# Designing a minibinder for a cyanobacterial UV DNA damage endonuclease

The target is UV DNA damage endonuclease from Cyanophyceae.

Target sequence: MNIHGGKGDRAQRLIQVIQNLPDEIRLRLTLENDEYAYSSEDILEVCHAAQIPMVFDAHHHVIHEQLESYDHPSVALMLAEAQKTWTIPEWQLVHISNGDKSFADPKHSDYIHLMPDCYKTVPWIEVEAKQKELAIAQLRTNWLDSRSIVRC

Starting binder: VDPAHPSLLYPAGGGNVLPSVDGDSIAFAVDEDAPPPDADEEPISRERARELQREARRLINEQ

This is the structural model for those sequences.
Amino acid sequence: MNIHGGKGDRAQRLIQVIQNLPDEIRLRLTLENDEYAYSSEDILEVCHAAQIPMVFDAHHHVIHEQLESYDHPSVALMLAEAQKTWTIPEWQLVHISNGDKSFADPKHSDYIHLMPDCYKTVPWIEVEAKQKELAIAQLRTNWLDSRSIVRC
Amino acid sequence: VDPAHPSLLYPAGGGNVLPSVDGDSIAFAVDEDAPPPDADEEPISRERARELQREARRLINEQ
Repeated sequence: MNIHGGKGDRAQRLIQVIQNLPDEIRLRLTLENDEYAYSSEDILEVCHAAQIPMVFDAHHHVIHEQLESYDHPSVALMLAEAQKTWTIPEWQLVHISNGDKSFADPKHSDYIHLMPDCYKTVPWIEVEAKQKELAIAQLRTNWLDSRSIVRC
Repeated sequence: VDPAHPSLLYPAGGGNVLPSVDGDSIAFAVDEDAPPPDADEEPISRERARELQREARRLINEQ
């Protein structure tokens, strides 16, 4: 990463745009990290500076950082950092998808078969799976019920 | 693809499932008894939320 085109310049421009948005938009806005463009660290910096919540997406994070598991230590670390951008932590929202044809596939699978373990402690999970409500029902049965009441 | 995704939670009182503004995904509350966010304010319509999301994407990502 070079100083001229590095994440500092890109992040500063995004912060300024957000700060000048109409209040009806700005007061409802969240930002999510991307699998190729803005990293989770980039979005964390922007969200703190612009005072908007960060929606952490573990699938995007592992693609962007070229990780092989949702349970890499940086996933839990970034989840905890994103929580700090939520003024009411009990409202924290995260995203999850699984790759359709491979772990790192940016296209979404029909169902969620792999969940980050650290997601057991978050209040809201947005599921990005083709089967929508059916994927949530499956997660409630196979993941939430088998979770046992353990705080990770 | 877009770095900014306006996303709002629109839980009804007692609701633990919330479709995204675009309808492409659904959020669920892990603790079904957790209080919903923004429960004390009348939410904007889904149509208005879509308009605001499109405008946010335009302002953030387009010249």

All structures and effects on binding described here come from computation, not from experiment.

## The third strand and the N-terminal loop

Trial 1 makes F28W/D31T in the starting binder, the initial reference. F28, on the third strand, rests against target I125, V127, I136, R140 and L144, while loop residue D31 grazes target P123. The pair is predicted to diminish binding. W28 keeps the backbone pairing with target I125, but its side chain leaves I125 and V127 for L139 and W143. The indole may be too large to sit where the phenyl ring does, though D31T could contribute.

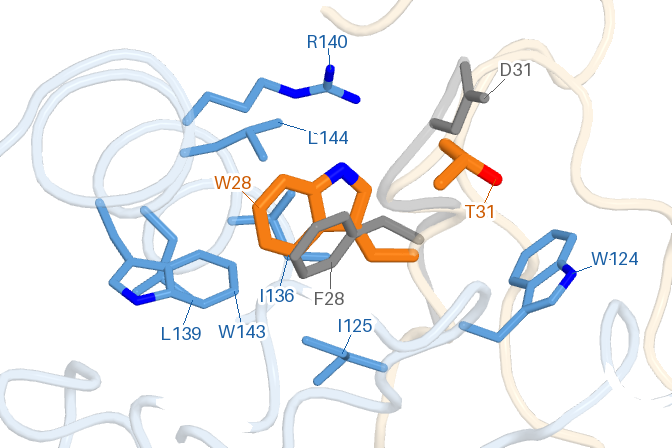
F28W/D31T near target I125, I136, L139 and W143, with old side chains in gray, new ones in orange and target residues in blue. Dashes in these pictures mark polar contacts in a single prediction; a bond that most other predictions lack is treated as absent in the text.

Trial 2 tests H5K/E42P in two binder loops. H5 only brushes target T30, L31 and E32, and E42 has no lasting contact. This combination is predicted to boost binding and becomes the reference. K5 pairs its backbone with target E32, lies against H60 and forms salt bridges with D34 and E35. The P42 backbone hydrogen-bonds to target R28, and binder D2 gains a salt bridge with target R10. Lysine plausibly suits the acidic patch and proline may steady its loop, but their shares cannot be separated.

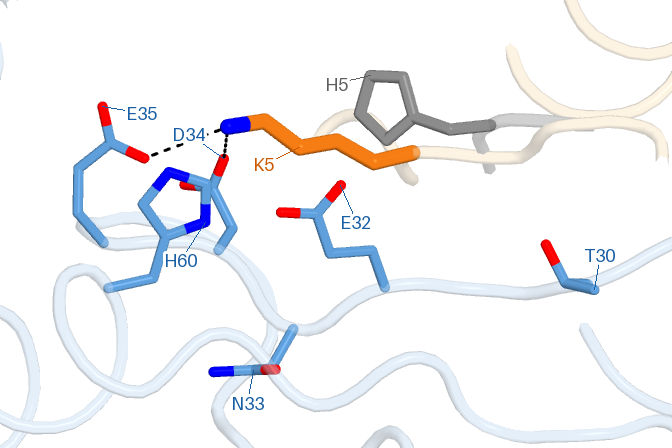
H5K beside target E32, D34, E35 and H60.

Trial 3 introduces A27F/A29Q on the third strand, where both alanines touch target W124 and A27 also meets E126. The change is predicted to be damaging. Both new residues retain those partners, and F27 adds target L93, so the contacts do not explain the loss.

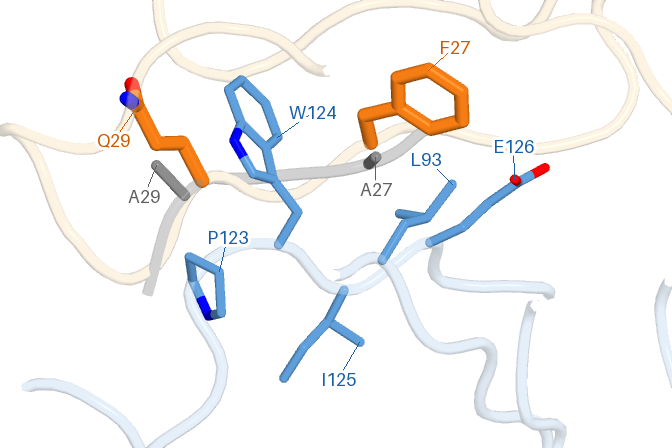
A27F/A29Q near target L93, W124 and E126.

In trial 4, D2W/K5F replaces the residues that form salt bridges with target R10 and with the D34 and E35 patch. Binding is predicted to diminish. The pose shifts, leaving W2 at target T30 and F5 at R28 and W91, and binder S7 loses its backbone pairing with T30. The two aromatics appear to favor other surfaces at the expense of the N-terminal segment's alignment.

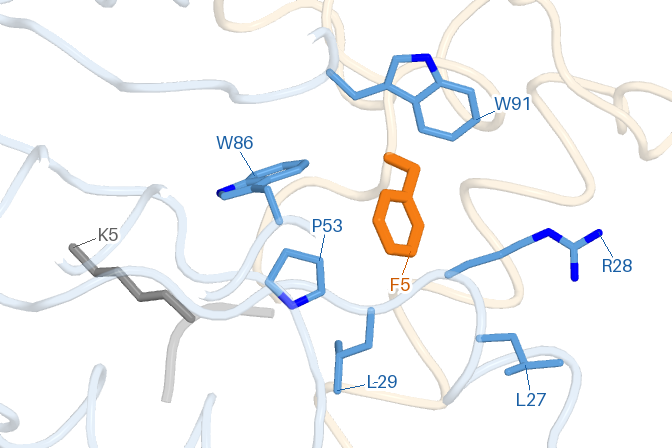
K5F near target R28 and W91, with the earlier binder overlaid on the new pose.

## Strand side chains and the end of the helix

Trial 5 combines D2E/L18I/I26A. D2 meets target R10 and A37, L18 on the second strand touches W124, and I26 lies along K132, E133 and I136. Together the substitutions are predicted to be damaging. I18 still reaches W124, but E2 loses R10, and A26 keeps only E133 and its backbone pairing with V127. Uncovering the hydrophobic target I136 is one plausible cost.

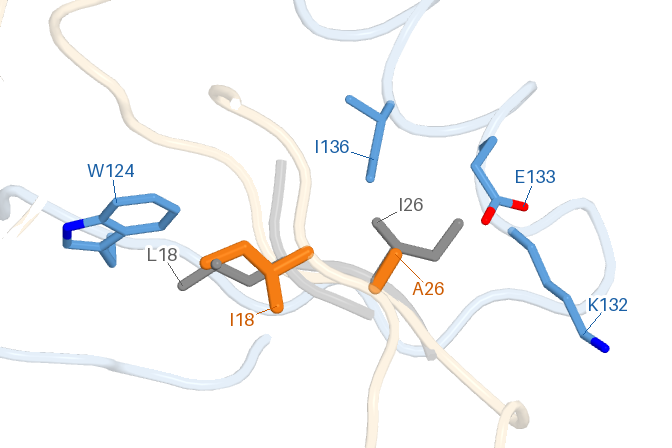
I26A/L18I with target W124, K132, E133 and I136.

Trial 6 makes A29R/Q63N, where A29 contacts target W124 and the terminal Q63 contacts V17. The result is predicted to diminish binding. Both partners are kept, although binder P35 loses its backbone hydrogen bond to W124. As with glutamine, a longer side chain at 29 finds no new partner, but the cause of the decline is unclear.

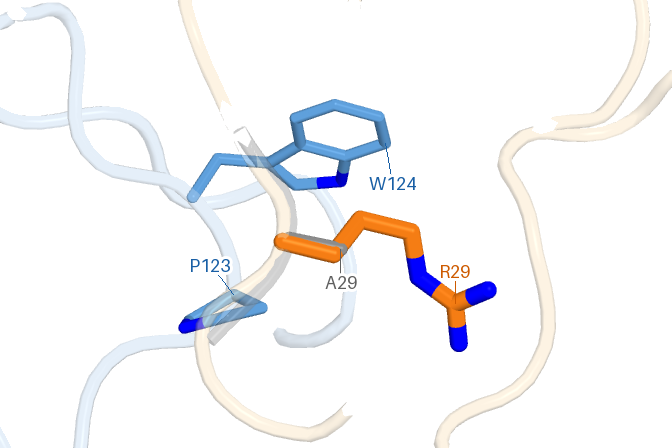
A29R next to target P123 and W124.

Trial 7 tries D2H/A27K, altering the partner of target R10 and the alanine over W124 and E126. The pair is predicted to be tolerated, with essentially no change, and the reference stays. H2 retains target A37 without the salt bridge, while K27 adds L93. The bridge to R10 may be dispensable, unless lysine beside the acidic E126 offsets its loss.

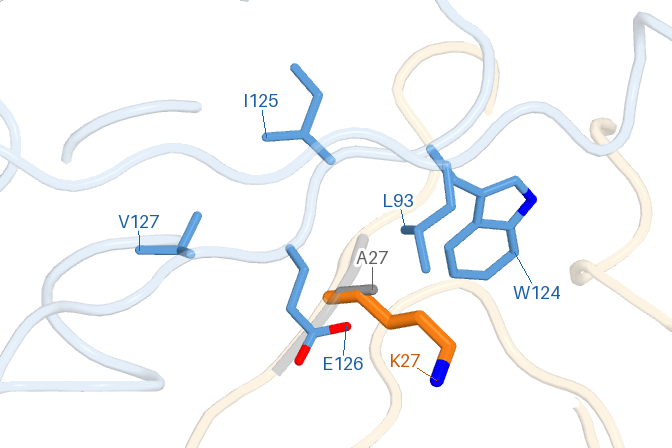
A27K among target L93, W124 and E126.

Trial 8 tests P37F/I60V. Loop residue P37 sits against target W91 and W124, and I60, near the end of the helix, touches L21. These substitutions are predicted to diminish binding sharply. F37 retains only W91, binder P35 loses its hydrogen bond to W124, and V60 trades L21 for target I3, G5 and L14. A loop deprived of its proline's rigidity and a displaced helix end are both possible causes.

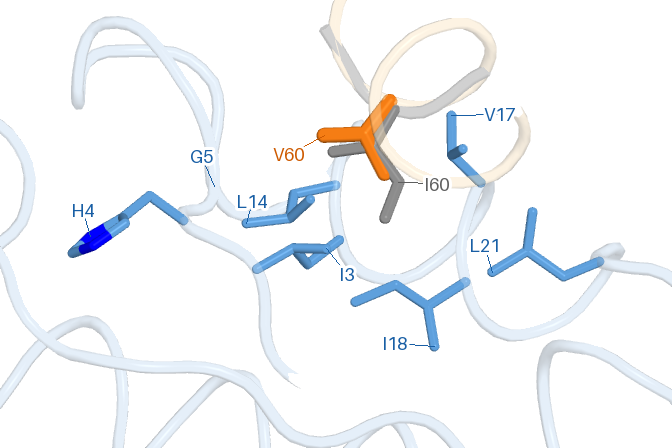
I60V near target I3, G5, L14 and L21.

Trial 9 brings together I26K/P35V/I44G. I26 covers target K132, E133 and I136, the P35 backbone bonds to W124, and I44 leans on R28. The set is predicted to be severely damaging. K26 keeps its contacts and adds a salt bridge with E133, but V35 only skims W124 and G44 offers no stable contact. Binder D38 and P42 also let go of target W91 and R28. The long loop joining the third strand to the helix probably loosens, costing more than a salt bridge can repay.

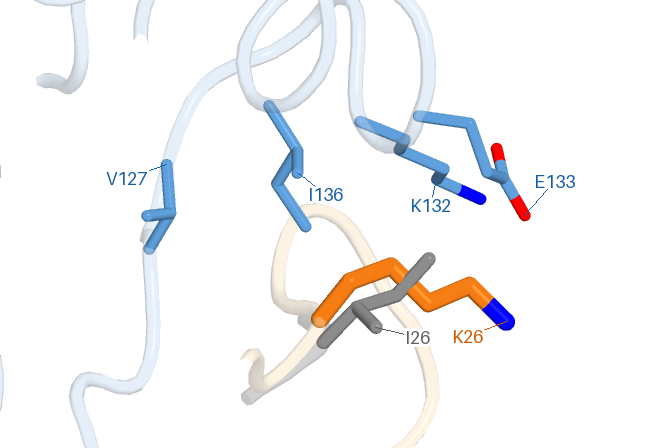
I26K alongside target K132, E133 and I136.

In trial 10, D2F/I60F replaces the aspartate at target R10 and A37 and the isoleucine at L21. The variant is predicted to diminish binding. F2 loses R10, while F60 spreads across target L14, V17, I18, L21, L29 and L31. Binder K5 and P35 lose contacts with target E32 and W124. The ring suits this hydrophobic patch chemically, so it may be disturbing the fit elsewhere, or the fault may lie with F2.

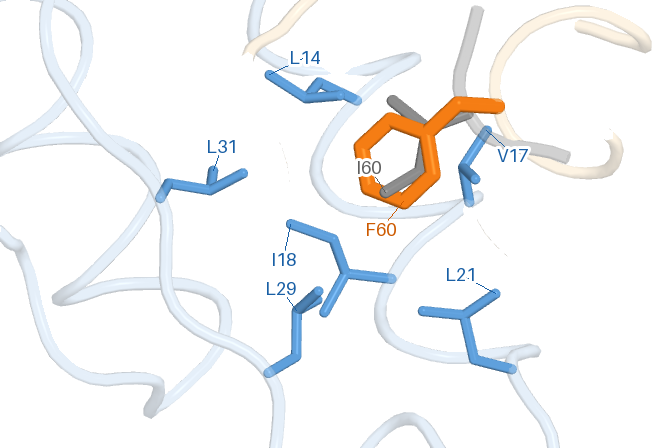
I60F against target L14, V17, I18, L21, L29 and L31.

## The loops and the helix face

Trial 11 makes K5D/D38N. K5 engages target E32, D34, E35 and H60, and D38 rests on W91. A large drop in binding is predicted. D5 holds no consistent contact, N38 only brushes target R28 and W91, and neighboring binder residues D2 and A4 lose R10, A37 and L14. The likeliest reading is that the acidic patch repels aspartate and the N-terminal segment lifts away, although D38N is not tested alone.

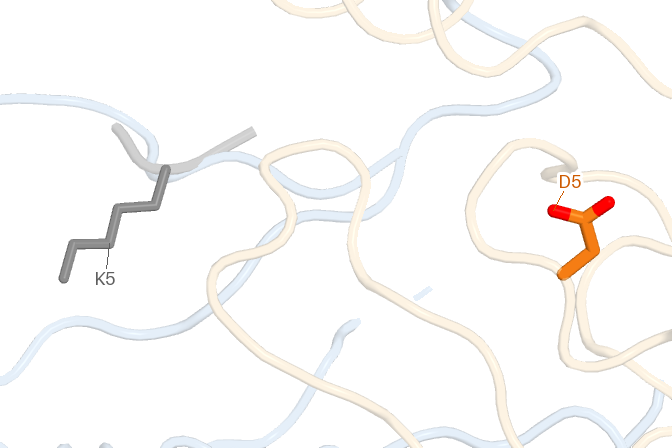
K5D with the earlier binder overlaid on the new pose, where no target residue is near enough to draw.

Trial 12 introduces S20E/A56N. Loop residue S20 lies at the fringe of target E126, and helix residue A56 lightly touches I25 and L29. The pair is predicted to be highly damaging. No reliable bound arrangement emerges, so any explanation is tentative. Glutamate could be repelled by E126, and asparagine could be too large and polar for the hydrophobic surface beneath the helix.

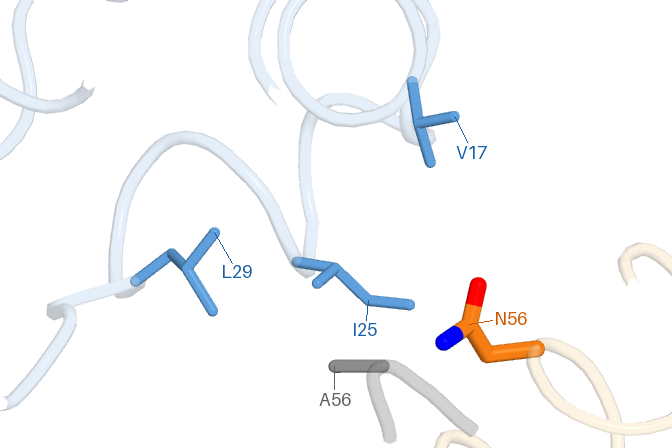
A56N near target V17, I25 and L29, with the variant overlaid on the earlier design's pose.

Trial 13 tests S25P/E32M. S25 hydrogen-bonds to target E126 and touches E128, whereas the binder's E32 has no persistent partner in this reference. The substitutions are predicted to diminish binding. P25 loses its hold on the target and M32 merely grazes R140. Nearby, binder G23 loses its hydrogen bond to K132, and I26 parts from E133 and I136. Proline cannot donate a hydrogen bond and restricts the backbone, which may unseat the entry to the third strand.

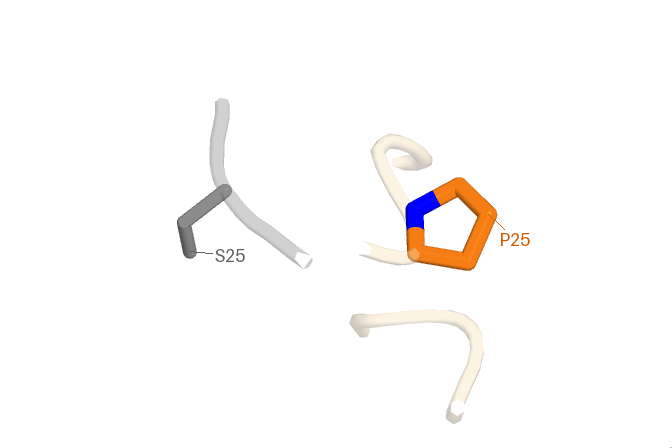
S25P with the earlier binder overlaid on the new pose and no target residue within drawing range.

## The paired strands and their flanking loops

Trial 14 makes D2P/P6I. D2 contacts target R10 and A37, and P6, on the first strand, just reaches L29, T30 and L31. The change is predicted to be advantageous and becomes the reference. P2 nestles against R10, A37 and Y38, with a backbone hydrogen bond to Y38. I6 settles onto L29 and L31, and binder I60 gains target V17 and L29. Isoleucine favors strands and suits these leucines, so better hydrophobic packing is a likely contributor. The salt bridges from positions 2 and 5 disappear, suggesting that neither is essential.

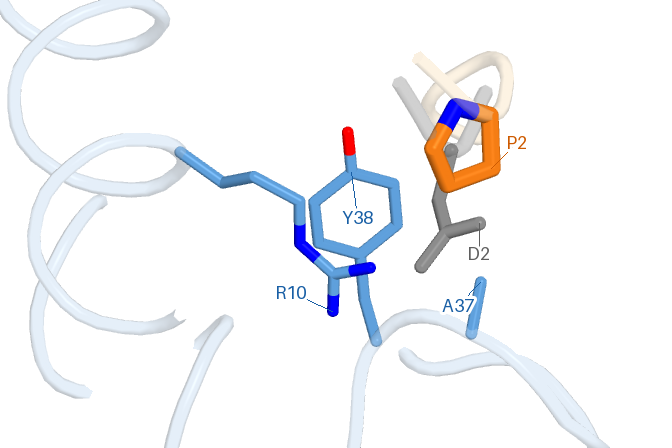
D2P beside target R10, A37 and Y38.

Trial 15 combines D24K/I26L/E41A. D24 grazes target K132, I26 covers K132, E133 and I136, and E41 touches L27 and R28. The combination is predicted to boost binding and is carried forward as the reference. All the new residues keep the same partners, while binder D40 gains a hydrogen bond to target T87 and the I60 backbone gains one to R13. Shedding negative charge may help against an acidic target surface, but the contacts single out no substitution.

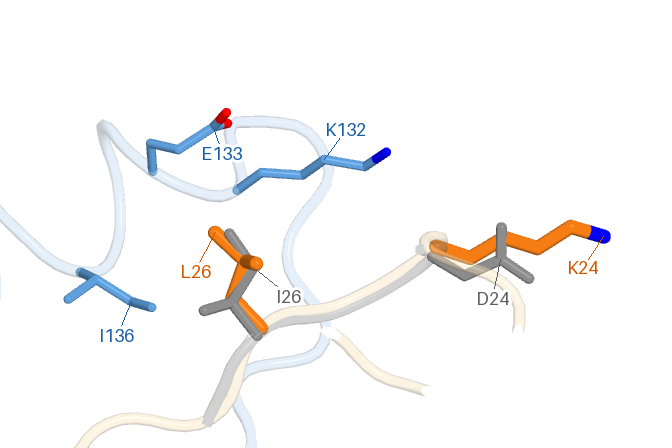
I26L/D24K at target K132, E133 and I136.

Trial 16 tries L8V/E32L. L8, on the first strand, contacts target R28 and L29, and the binder's E32 skims R140. The pair is predicted to be tolerated, leaving binding about level and the reference unchanged. The shorter V8 keeps R28 but loses L29, and L32 remains at the margin of R140. Leucine's extra reach at 8 seems to matter little.

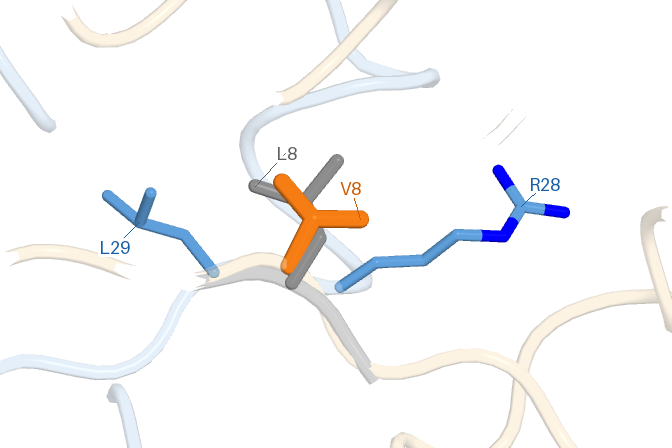
L8V next to target R28 and L29.

Trial 17 introduces I6W/A29G/V30M. I6 lies on target L29 and L31, A29 on W124, and V30 on V122, P123 and I125. These substitutions are predicted to diminish binding. M30 extends to target K120, W143, L144 and R147, but W6 loses L31, G29 only brushes W124, and binder I60 loses R13 and V17. Tryptophan may crowd the neighboring helix end, and glycine may make the third strand too flexible.

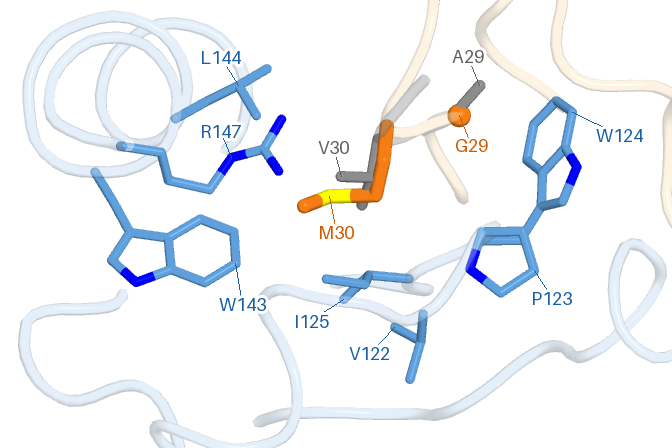
V30M/A29G near target P123, W124, I125, W143 and L144.

Trial 18 makes D38L/A39S in the long loop, where D38 touches target W91 and A39 touches R28. The pair is predicted to be advantageous and becomes the reference. L38 moves onto target W124, while S39 only grazes L27 and W91. Binder P35 and P36 gain contacts with target W124 and E90, as L18 and A27 give up W124. Leucine probably covers the indole better than a charged residue can, though the serine may also help shape the loop.

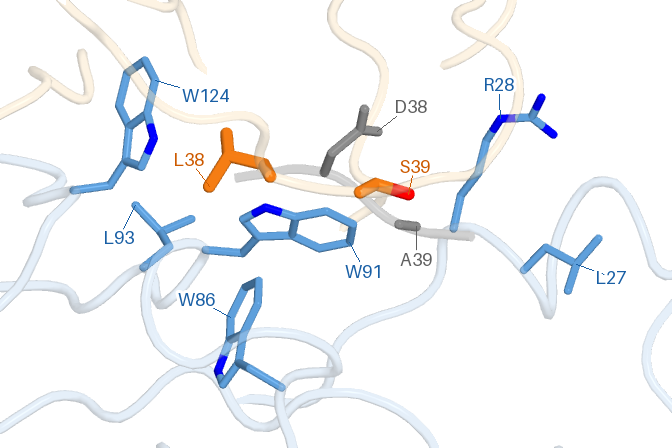
D38L/A39S near target L27, R28, W91 and W124.

## What the target asks of a binder

The best design comes from trial 18. It carries D2P/H5K/P6I/D24K/I26L/D38L/A39S/E41A/E42P, has a confidently modelled interface, and is predicted to bind far better than the start.

Final binder: VPPAKISLLYPAGGGNVLPSVDGKSLAFAVDEDAPPPLSDAPPISRERARELQREARRLINEQ

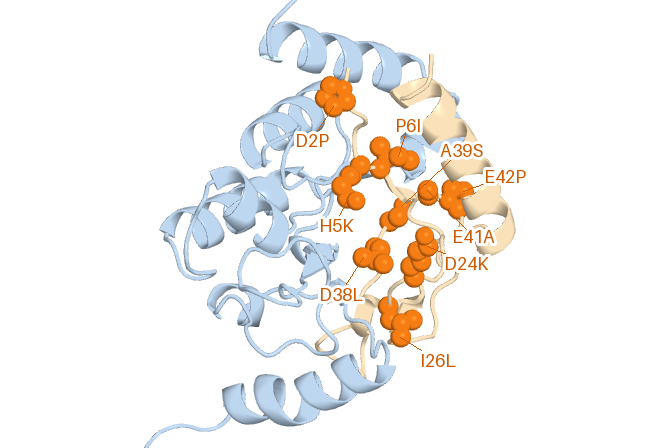
The final complex, with the target in pale blue, the binder in pale orange and side chains that differ from the start as orange spheres.

Every trial changes several residues, so preferences at single positions remain inferences. The predictions favor backbone pairing along two target stretches: binder residues 5, 7 and 9 with target E32, T30 and R28, and binder residues 26, 28 and 30 with target V127, I125 and P123.

Along the first stretch, they favor proline at binder position 2 against target Y38, lysine at 5 by the acidic patch, and isoleucine at 6 on L29 and L31. Along the second, they favor serine at 25 to bond with target E126, leucine at 26 over I136, phenylalanine at 28, alanine at 29 and valine at 30. Binder positions 8, 27 and 32 show some latitude.

In the long loop, the favored design keeps binder P35, P37 and I44, adds proline at 42 and places leucine at 38, enclosing target W91, W124 and R28. On the helix, binder A56 and I60 suit the hydrophobic surface around target V17, L21, I25 and L29.

The predictions disfavor acidic residues at binder positions 5 and 20, proline at 25, a larger polar residue at 56, and loss of the long loop's prolines and I44. Large aromatics added at 2, 5, 6, 27, 28, 37 or 60 appear only in variants with weaker predicted binding, even when they reach more of the target. Side chains that fit closely and leave the strands and loop seated are the better-supported choice.